# Fitting a nanobody to a bacterial DUF86 protein

How can a binder cover a surface that is both greasy and charged? On this bacterial DUF86 domain-containing protein, a largely helical site mixes nonpolar side chains with acidic and basic ones. Covering the former sheds water favorably, while burying the latter is costly unless they find polar partners.

Target sequence: MSRHARARLNDITLACDAISRYVDRADSNDEIVFDAIRLRLLEIGEAVKDLGPEMFSTEPGVPWREIARMRDHLAHRYFDTAHAVVNATARDDIPLLAAATERLLAGIDEN

Starting nanobody sequence: QVQLVESGGGLVQAGGSLRLSCTASGRTDRIRHVAWFRQAPGKEREFLATVNWISGNTYYMDSVKGRFTISRDKGKNTVYLQMDSLKPEDTAVYYCTASPWPAADLDYWGQGTQVTVSS

Here is the predicted structure of the unmutated complex.
């Protein structure tokens, strides 16, 4: 269980790091870059959903439920996530998620 | 629950301006993002702009960038959409939404306010 939890939290951390690199290199009109960011957001939602709510009880400031539900929205091919929404998430929200995930990982390592 | 009320819509001639307001009440402590959408008759709902409630950072769709400005006033629990250089194509019902995460469920919607731009 803790090995599984560590793996999923690492997946979230890696996806957040990737998003940060992509947004630093993004042209405002580069659909390939935005598609890459959307994929990483989907992976984050999947990992959060897999872990479930008890894992996140020490980080109530992050909207874990909504992040998990993001996977369902991004999985539908008919819902184009607007560039503005992608930018808002990547620039404003992902750093907060990454920091919270790092704290959760630190908590597992202490035990 | 969060309640959202839009106001400020109306009839305006092309080239004119309007300022829409979206006032939030109820459980507003989980609002992090507020966005504006619009829906013209026979068309799907269209995302326009969003503001981060905490930081004040703003993000716009290209179709309205430079003409529309989103802002917030935390003291009044209100988000504004300033619409300049209005075109007949901007005629729609305008809705505000609130969410804790911009790419997630948009569970909280207002009733909408009609904007009509005459040529």
């Amino acid at each position: 269980m803790s090995r599984h939890a560590r793996a999923r939290l690492n997946d979230i951390t890696l996806a957040c790091d990737a998003i940060s690199r992509y947004v630093d290199r993004a042209d405002s009109n580069d659909e390939i870059v935005f598609d890459a960011i959307r994929l990483r957001l989907l992976e984050i939602g999947e990992a959060v959903k897999d872990l479930g709510p008890e894992m996140f009880s020490t980080e109530p400031g992050v909207p874990w439920r909504e992040i998990a539900r993001m996977r369902d929205h991004l999985a539908h091919r008919y819902f184009d996530t607007a560039h503005a929404v992608v930018n808002a998430t990547a620039r404003d929200d992902i750093p907060l998620l990454a920091a919270a995930t790092e704290r959760l990982l630190a908590g597992i390592d202490e035990n | 629950q969060v309640q959202l009320v839009e106001s400020g819509g109306g009839l305006v001639q092309a080239g004119g301006s309007l300022r829409l307001s979206c006032t939030a009440s109820g459980r507003t402590d989980r609002i992090r993002h507020v966005a504006w959408f619009r829906q013209a008759p026979g068309k799907e709902r269209e995302f326009l702009a969003t503001v981060n409630w905490i930081s004040g950072n703003t993000y716009y769709m290209d179709s309205v960038k430079g003409r529309f400005t989103i802002s917030r006033d935390k003291g009044k629990n209100t988000v504004y959409l300033q619409m300049d250089s209005l075109k007949p194509e901007d005629t729609a019902v305008y809705y505000c939404t609130a969410s804790p995460w911009p790419a997630a469920d948009l569970d909280y919607w207002g009733q909408g306010t009609q904007v009509t731009v005459s040529s």

Numbering runs sequentially along each chain and follows no antibody scheme. Every structure here, like every gain, loss or tie in binding, was computed rather than measured.

At the start, the nanobody's CDR3 lay across target P63, I67, M70 and T89 and reached R69 and H73. CDR1 met target E66 and D93, CDR2 gathered around D92, and the framework touched A82, A84 and V85. Each variant was made from the best design so far, called the parent.

## 1. Positions 30, 59 and 105

With R to K at position 30, Y to H at 59 and D to N at 105, predicted binding trailed that of the parent. Binder positions 30 and 105 lost their salt bridges to target E66 and R69. In CDR2, the smaller H59 retained only target A88, giving up the tyrosine's broad packing and hydrogen bond to D92. The pose also shifted, making blame hard to assign. The parent stayed.

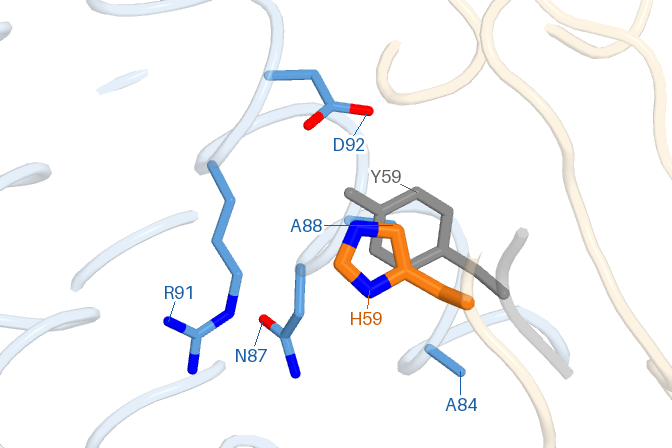
Y to H at position 59 near target A88 and D92, with the old side chain gray, the new one orange and target residues blue. In every panel, a dashed line is a polar contact in that particular model; a bond that most other predictions lack is treated as absent in the text.

## 2. Positions 101 and 102

Introducing W to H at position 101 and P to L at 102 gave much looser predicted binding, and no reliable pose emerged. In the parent, binder W101 spread over target P63, I67, M70, T89, D93 and I94. A smaller, more polar histidine probably could not cover that patch, although L102 may also have disturbed CDR3. Neither was kept.

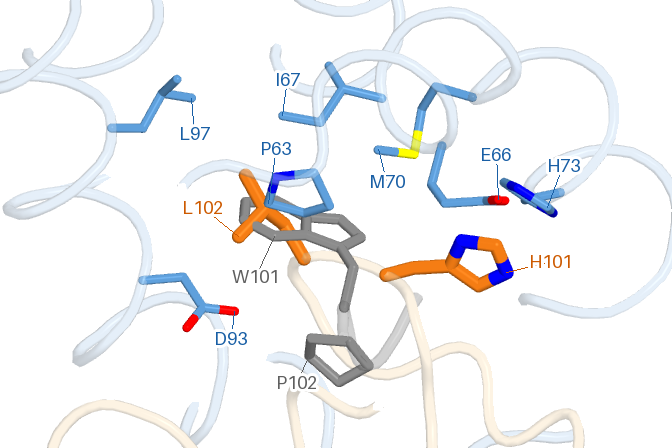
W to H at position 101 and P to L at 102, with target P63, I67, M70 and D93.

## 3. Positions 33 and 103

The computed effect of H to W at position 33 and A to L at 103 was favorable. In CDR1, W33 preserved the hydrogen bond to target D93 while extending its ring over A88 and D92. In CDR3, alanine had touched only target M70, whereas leucine also reached L74, V85 and T89.

Binder R32 gained a salt bridge to target D93, and binder D107 lost one to R69. The added nonpolar coverage plausibly outweighed that loss, though neither substitution was tested alone. This variant became the parent.

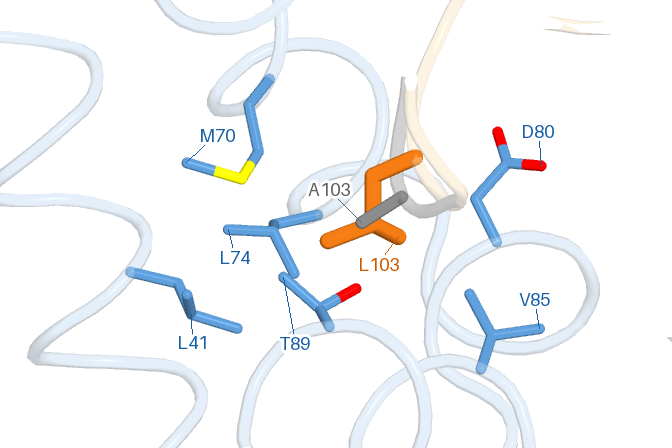
A to L at position 103, among target M70, L74, V85 and T89.

## 4. Positions 32, 102 and 105

For R to K at position 32, P to A at 102 and D to N at 105, the predicted call was better. Binder K32 maintained the salt bridge to target D93. A102 hydrogen-bonded to D93 through its backbone, which, unlike proline's, has an NH to donate.

Binder N105 gave up target R69 but bonded to the backbone of D72 and rested against H73, H76 and F79. Since N105 also appeared in the weaker variant 1, its value may depend on context. All three were carried forward.

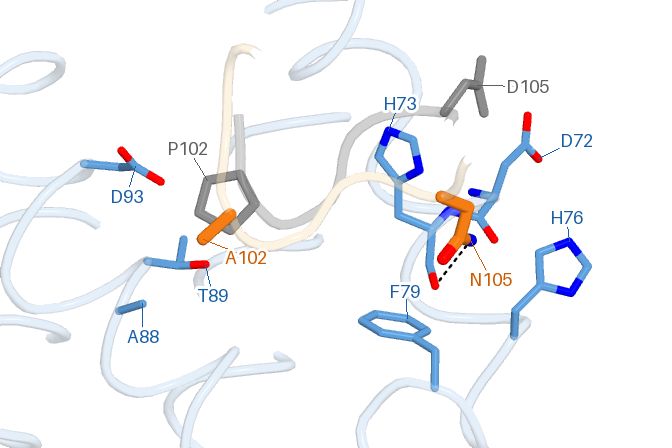
D to N at position 105 and P to A at 102, with target D72, H73, F79 and D93.

## 5. Positions 32, 104, 105 and 106

This variant combined K to R at position 32, A to G at 104, N to D at 105 and L to W at 106, and was predicted to bind better than the parent. Binder R32 held target D93 and added packing against L96. D105 recovered the salt bridge to target R69 at the expense of the H76 and F79 contacts.

Binder G104 only grazed the target and W106 made no lasting contact, so the contacts do not explain any contribution from them. This became the new parent.

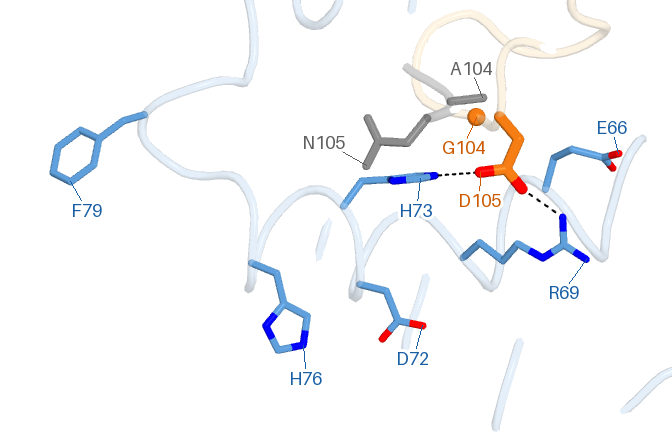
N to D at position 105 and A to G at 104, near target E66, R69 and H73.

## 6. Positions 30, 57, 59 and 105

Together, R to F at position 30, N to G at 57, Y to E at 59 and D to S at 105 weakened modelled binding. Binder E59 paired with target R91, but positions 52, 57 and 59 all stopped hydrogen-bonding to D92. The salt bridges to target E66 and R69 went too. One new charge pair apparently could not repay these losses, and the parent stood.

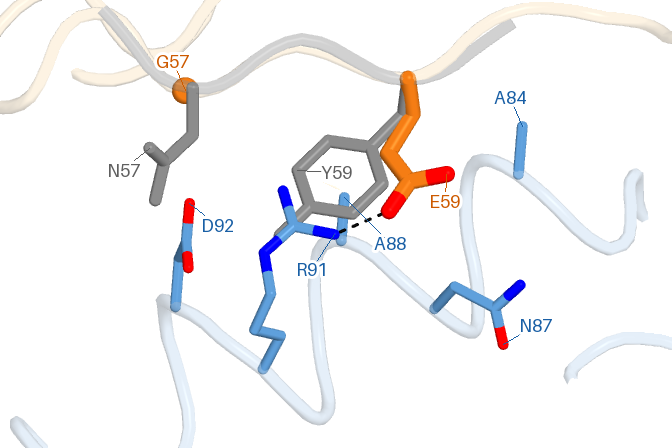
Y to E at position 59 and N to G at 57, beside target R91 and D92.

## 7. Positions 32, 55, 59 and 105

After R to L at position 32, S to P at 55, Y to R at 59 and D to P at 105, predicted binding fell far behind the parent's. Binder R59 formed a salt bridge with target D92, yet lost most of the tyrosine's packing, and binder N52 let go of D92. L32 and P105 had no charge to offer target D93 and R69, while P55 made no stable contact. The set was discarded.

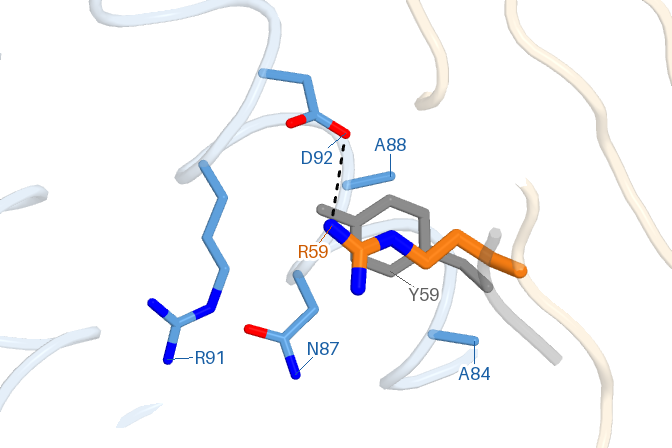
Y to R at position 59, with target A88, R91 and D92.

## 8. Positions 103 and 105

Introducing L to D at position 103 and D to H at 105 loosened predicted binding. Binder D103 found a hydrogen bond to target H73 but withdrew from L74, V85 and T89, as might be expected of a carboxylate facing a largely nonpolar patch. H105 leaned on target H73 without pairing with R69. The parent was retained.

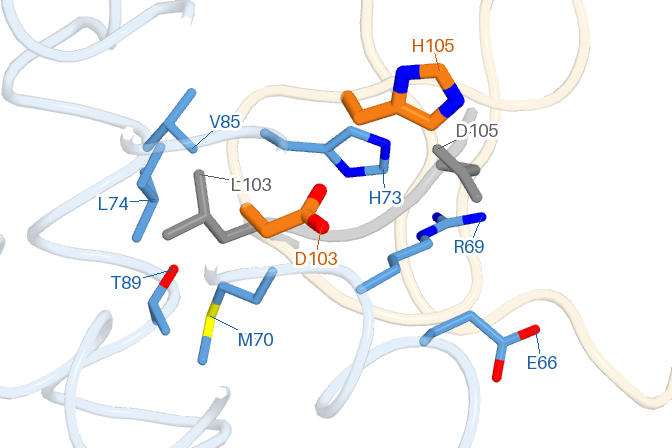
L to D at position 103 and D to H at 105, with target R69, M70, H73 and L74.

## 9. Positions 59 and 104

The computed effect of Y to E at position 59 and G to R at 104 was strongly unfavorable. Binder E59 again traded the hydrogen bond to target D92 for a salt bridge to R91. R104 placed a positive charge near target R69. That repulsion may explain why the drop exceeded that of variant 6, although the other substitutions differed too. Neither was adopted.

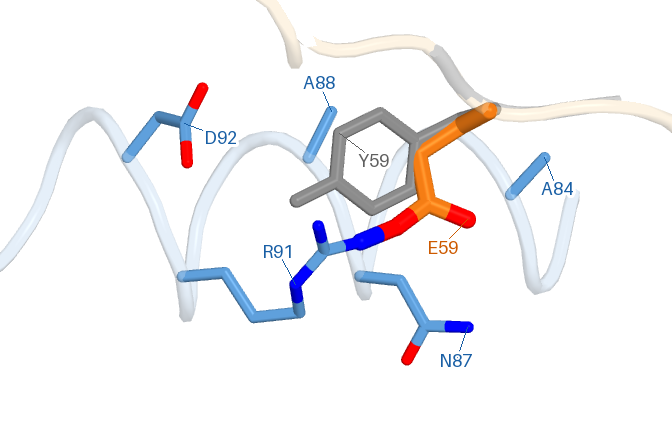
Y to E at position 59, near target A84, N87, R91 and D92.

## 10. Positions 55, 59 and 102

For S to K at position 55, Y to F at 59 and A to S at 102, the prediction was far worse. Binder F59, lacking the hydroxyl, still covered target A84, N87 and A88 but lost R91 and D92. K55 merely brushed target D92.

Binder S102 added hydrogen bonds to target T89 and D93, while L103 lost its backbone bond to T89. New hydrogen bonds need not pay, since polar groups must first shed water. The parent stayed.

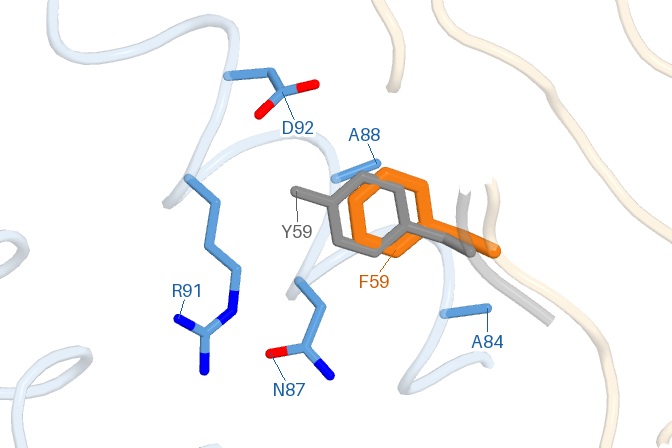
Y to F at position 59, alongside target A84, N87, A88 and D92.

## 11. Positions 59, 102, 103 and 105

The variant with Y to L at position 59, A to G at 102, L to S at 103 and D to E at 105 was predicted to bind far worse than the parent. It could not be placed reliably on the target, leaving no new contacts to interpret. Removing the binder's aromatic ring at 59 and leucine at 103 plausibly weakened separate packing regions at once. It was dropped.

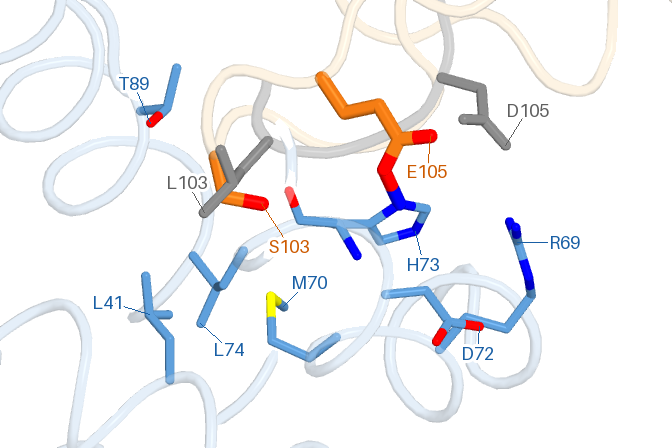
L to S at position 103 and D to E at 105, with target R69, M70, H73 and L74.

## 12. Positions 59, 100, 102 and 103

Combining Y to F at position 59, P to L at 100, A to N at 102 and L to V at 103 sharply weakened modelled binding. Binder F59, L100 and V103 largely preserved their predecessors' packing. However, the hydrogen bonds from binder 59 to target D92 and from 103 to T89 vanished, N102 left target A88 and T89, and D105 released R69 and H73. Similar nonpolar coverage seemed insufficient, and the parent remained.

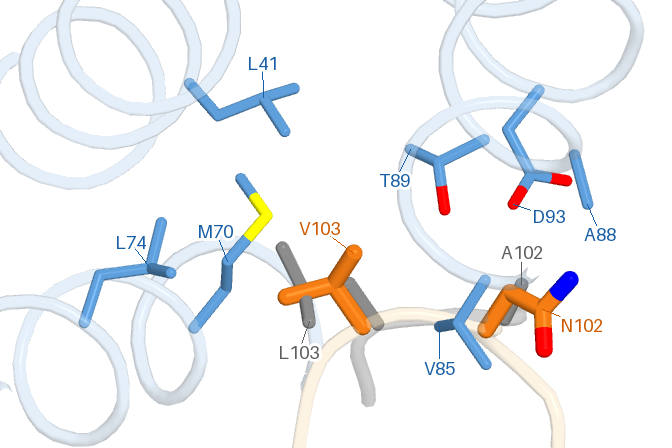
L to V at position 103 and A to N at 102, with target M70, V85, T89 and D93.

## 13. Positions 30 and 105

With R to K at position 30 and D to G at 105, predicted binding resembled that of the parent. The salt bridges from these positions to target E66 and R69 both disappeared. Binder D107 took over R69, however, and L103 extended to target H73 and T81. Those salt bridges thus appeared dispensable when other contacts compensated. With no gain, the parent was kept.

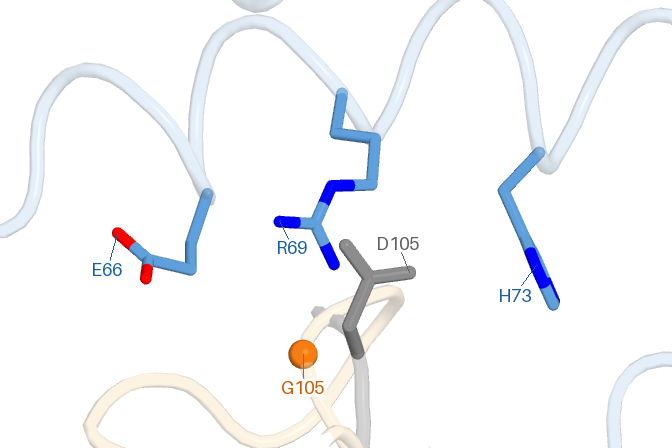
D to G at position 105, near target E66, R69 and H73.

## 14. Positions 30, 59, 103 and 105

Introducing R to N at position 30, Y to L at 59, L to Y at 103 and D to E at 105 made predicted binding much looser, with no dependable pose. Tyrosine might be too bulky for the patch that binder L103 occupied. Yet L59 and E105 also appeared in variant 11, which likewise lacked a pose, so crowding remained a guess. Nothing was carried forward.

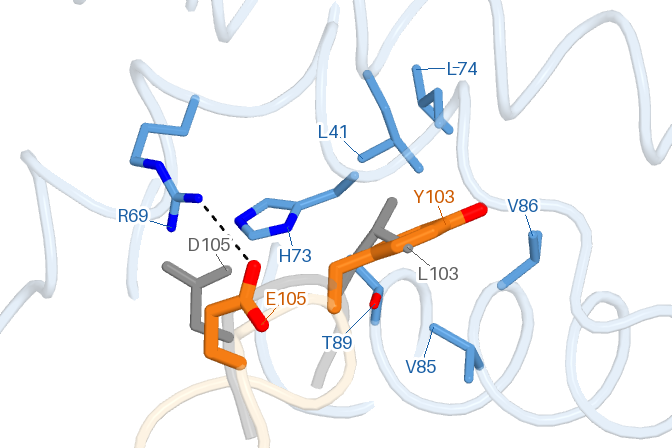
L to Y at position 103 and D to E at 105, with target R69, H73, L74 and V85.

## 15. Positions 33, 101 and 105

The computed effect of W to F at position 33, W to Q at 101 and D to G at 105 was heavily unfavorable, and the complex could not be modelled with confidence. G105 had been tolerated in variant 13, which pointed toward the binder's tryptophans. Phenylalanine cannot donate W33's hydrogen bond to target D93, and glutamine lacks W101's broad nonpolar face. The parent stood.

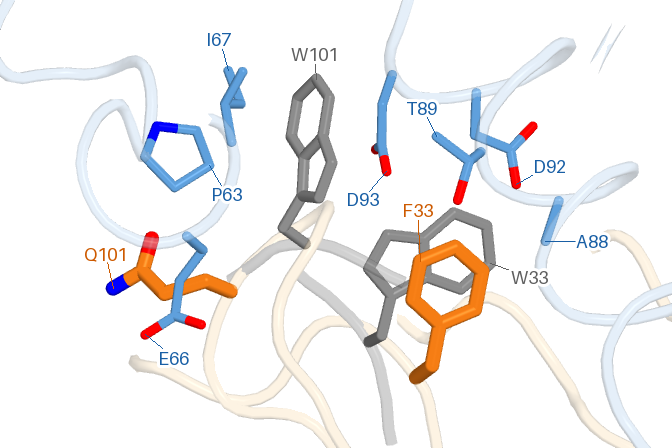
W to Q at position 101 and W to F at 33, with target P63, I67, D92 and D93.

## 16. Positions 32, 59 and 105

For R to N at position 32, Y to G at 59 and D to N at 105, the predicted call was much worse. Binder N32 lost target D93 and L96, while G59 left the surface from N87 to D92 with none of the tyrosine's contacts. N105 turned from target R69 to E66. A new backbone bond from binder T58 to target R91 apparently did little to compensate, and the variant was set aside.

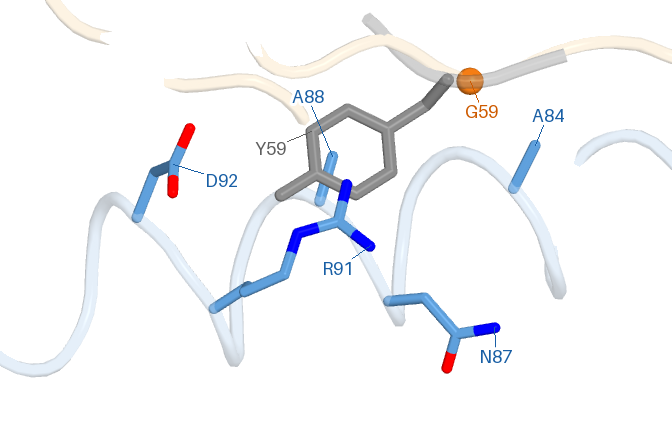
Y to G at position 59, with target A84, N87, A88, R91 and D92.

## What this target wants from a binder

Variant 5 was the best overall, with a confidently modelled interface and predicted binding far better than the start. Its net changes were H to W at position 33, P to A at 102, A to L at 103, A to G at 104 and L to W at 106.

Final nanobody sequence: QVQLVESGGGLVQAGGSLRLSCTASGRTDRIRWVAWFRQAPGKEREFLATVNWISGNTYYMDSVKGRFTISRDKGKNTVYLQMDSLKPEDTAVYYCTASPWALGDWDYWGQGTQVTVSS

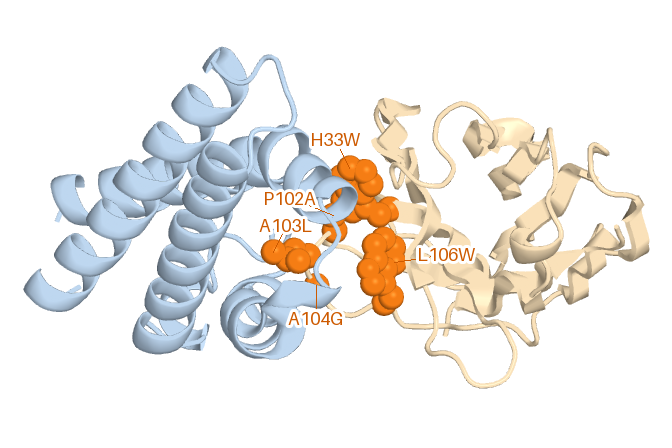
The final complex, with the target pale blue, the binder pale orange and side chains that differ from the start as orange spheres.

Because substitutions always came in groups, preferences at single positions are inferences. The predictions favor a nonpolar CDR3 core: tryptophan at binder position 101 over target P63, I67 and M70, and leucine at 103 against M70, L74, V85 and T89. Between them, a small alanine at 102 leaves a backbone NH available to target D93.

They also favor polar partners for target D92 and D93. Binder W33 and Y59 each combine ring packing with a hydrogen bond, supported by N52 and N57 at D92 and a basic residue at 32 for D93. Every variant that replaced Y59 was predicted to bind worse. The charges at binder positions 30 and 105 appear more negotiable, and W106 has no evident interface role.

The predictions argue against shrinking the binder's tryptophans, making position 103 polar, placing a positive charge at 104 beside target R69, or trading Y59's packing and hydrogen bond for a lone salt bridge.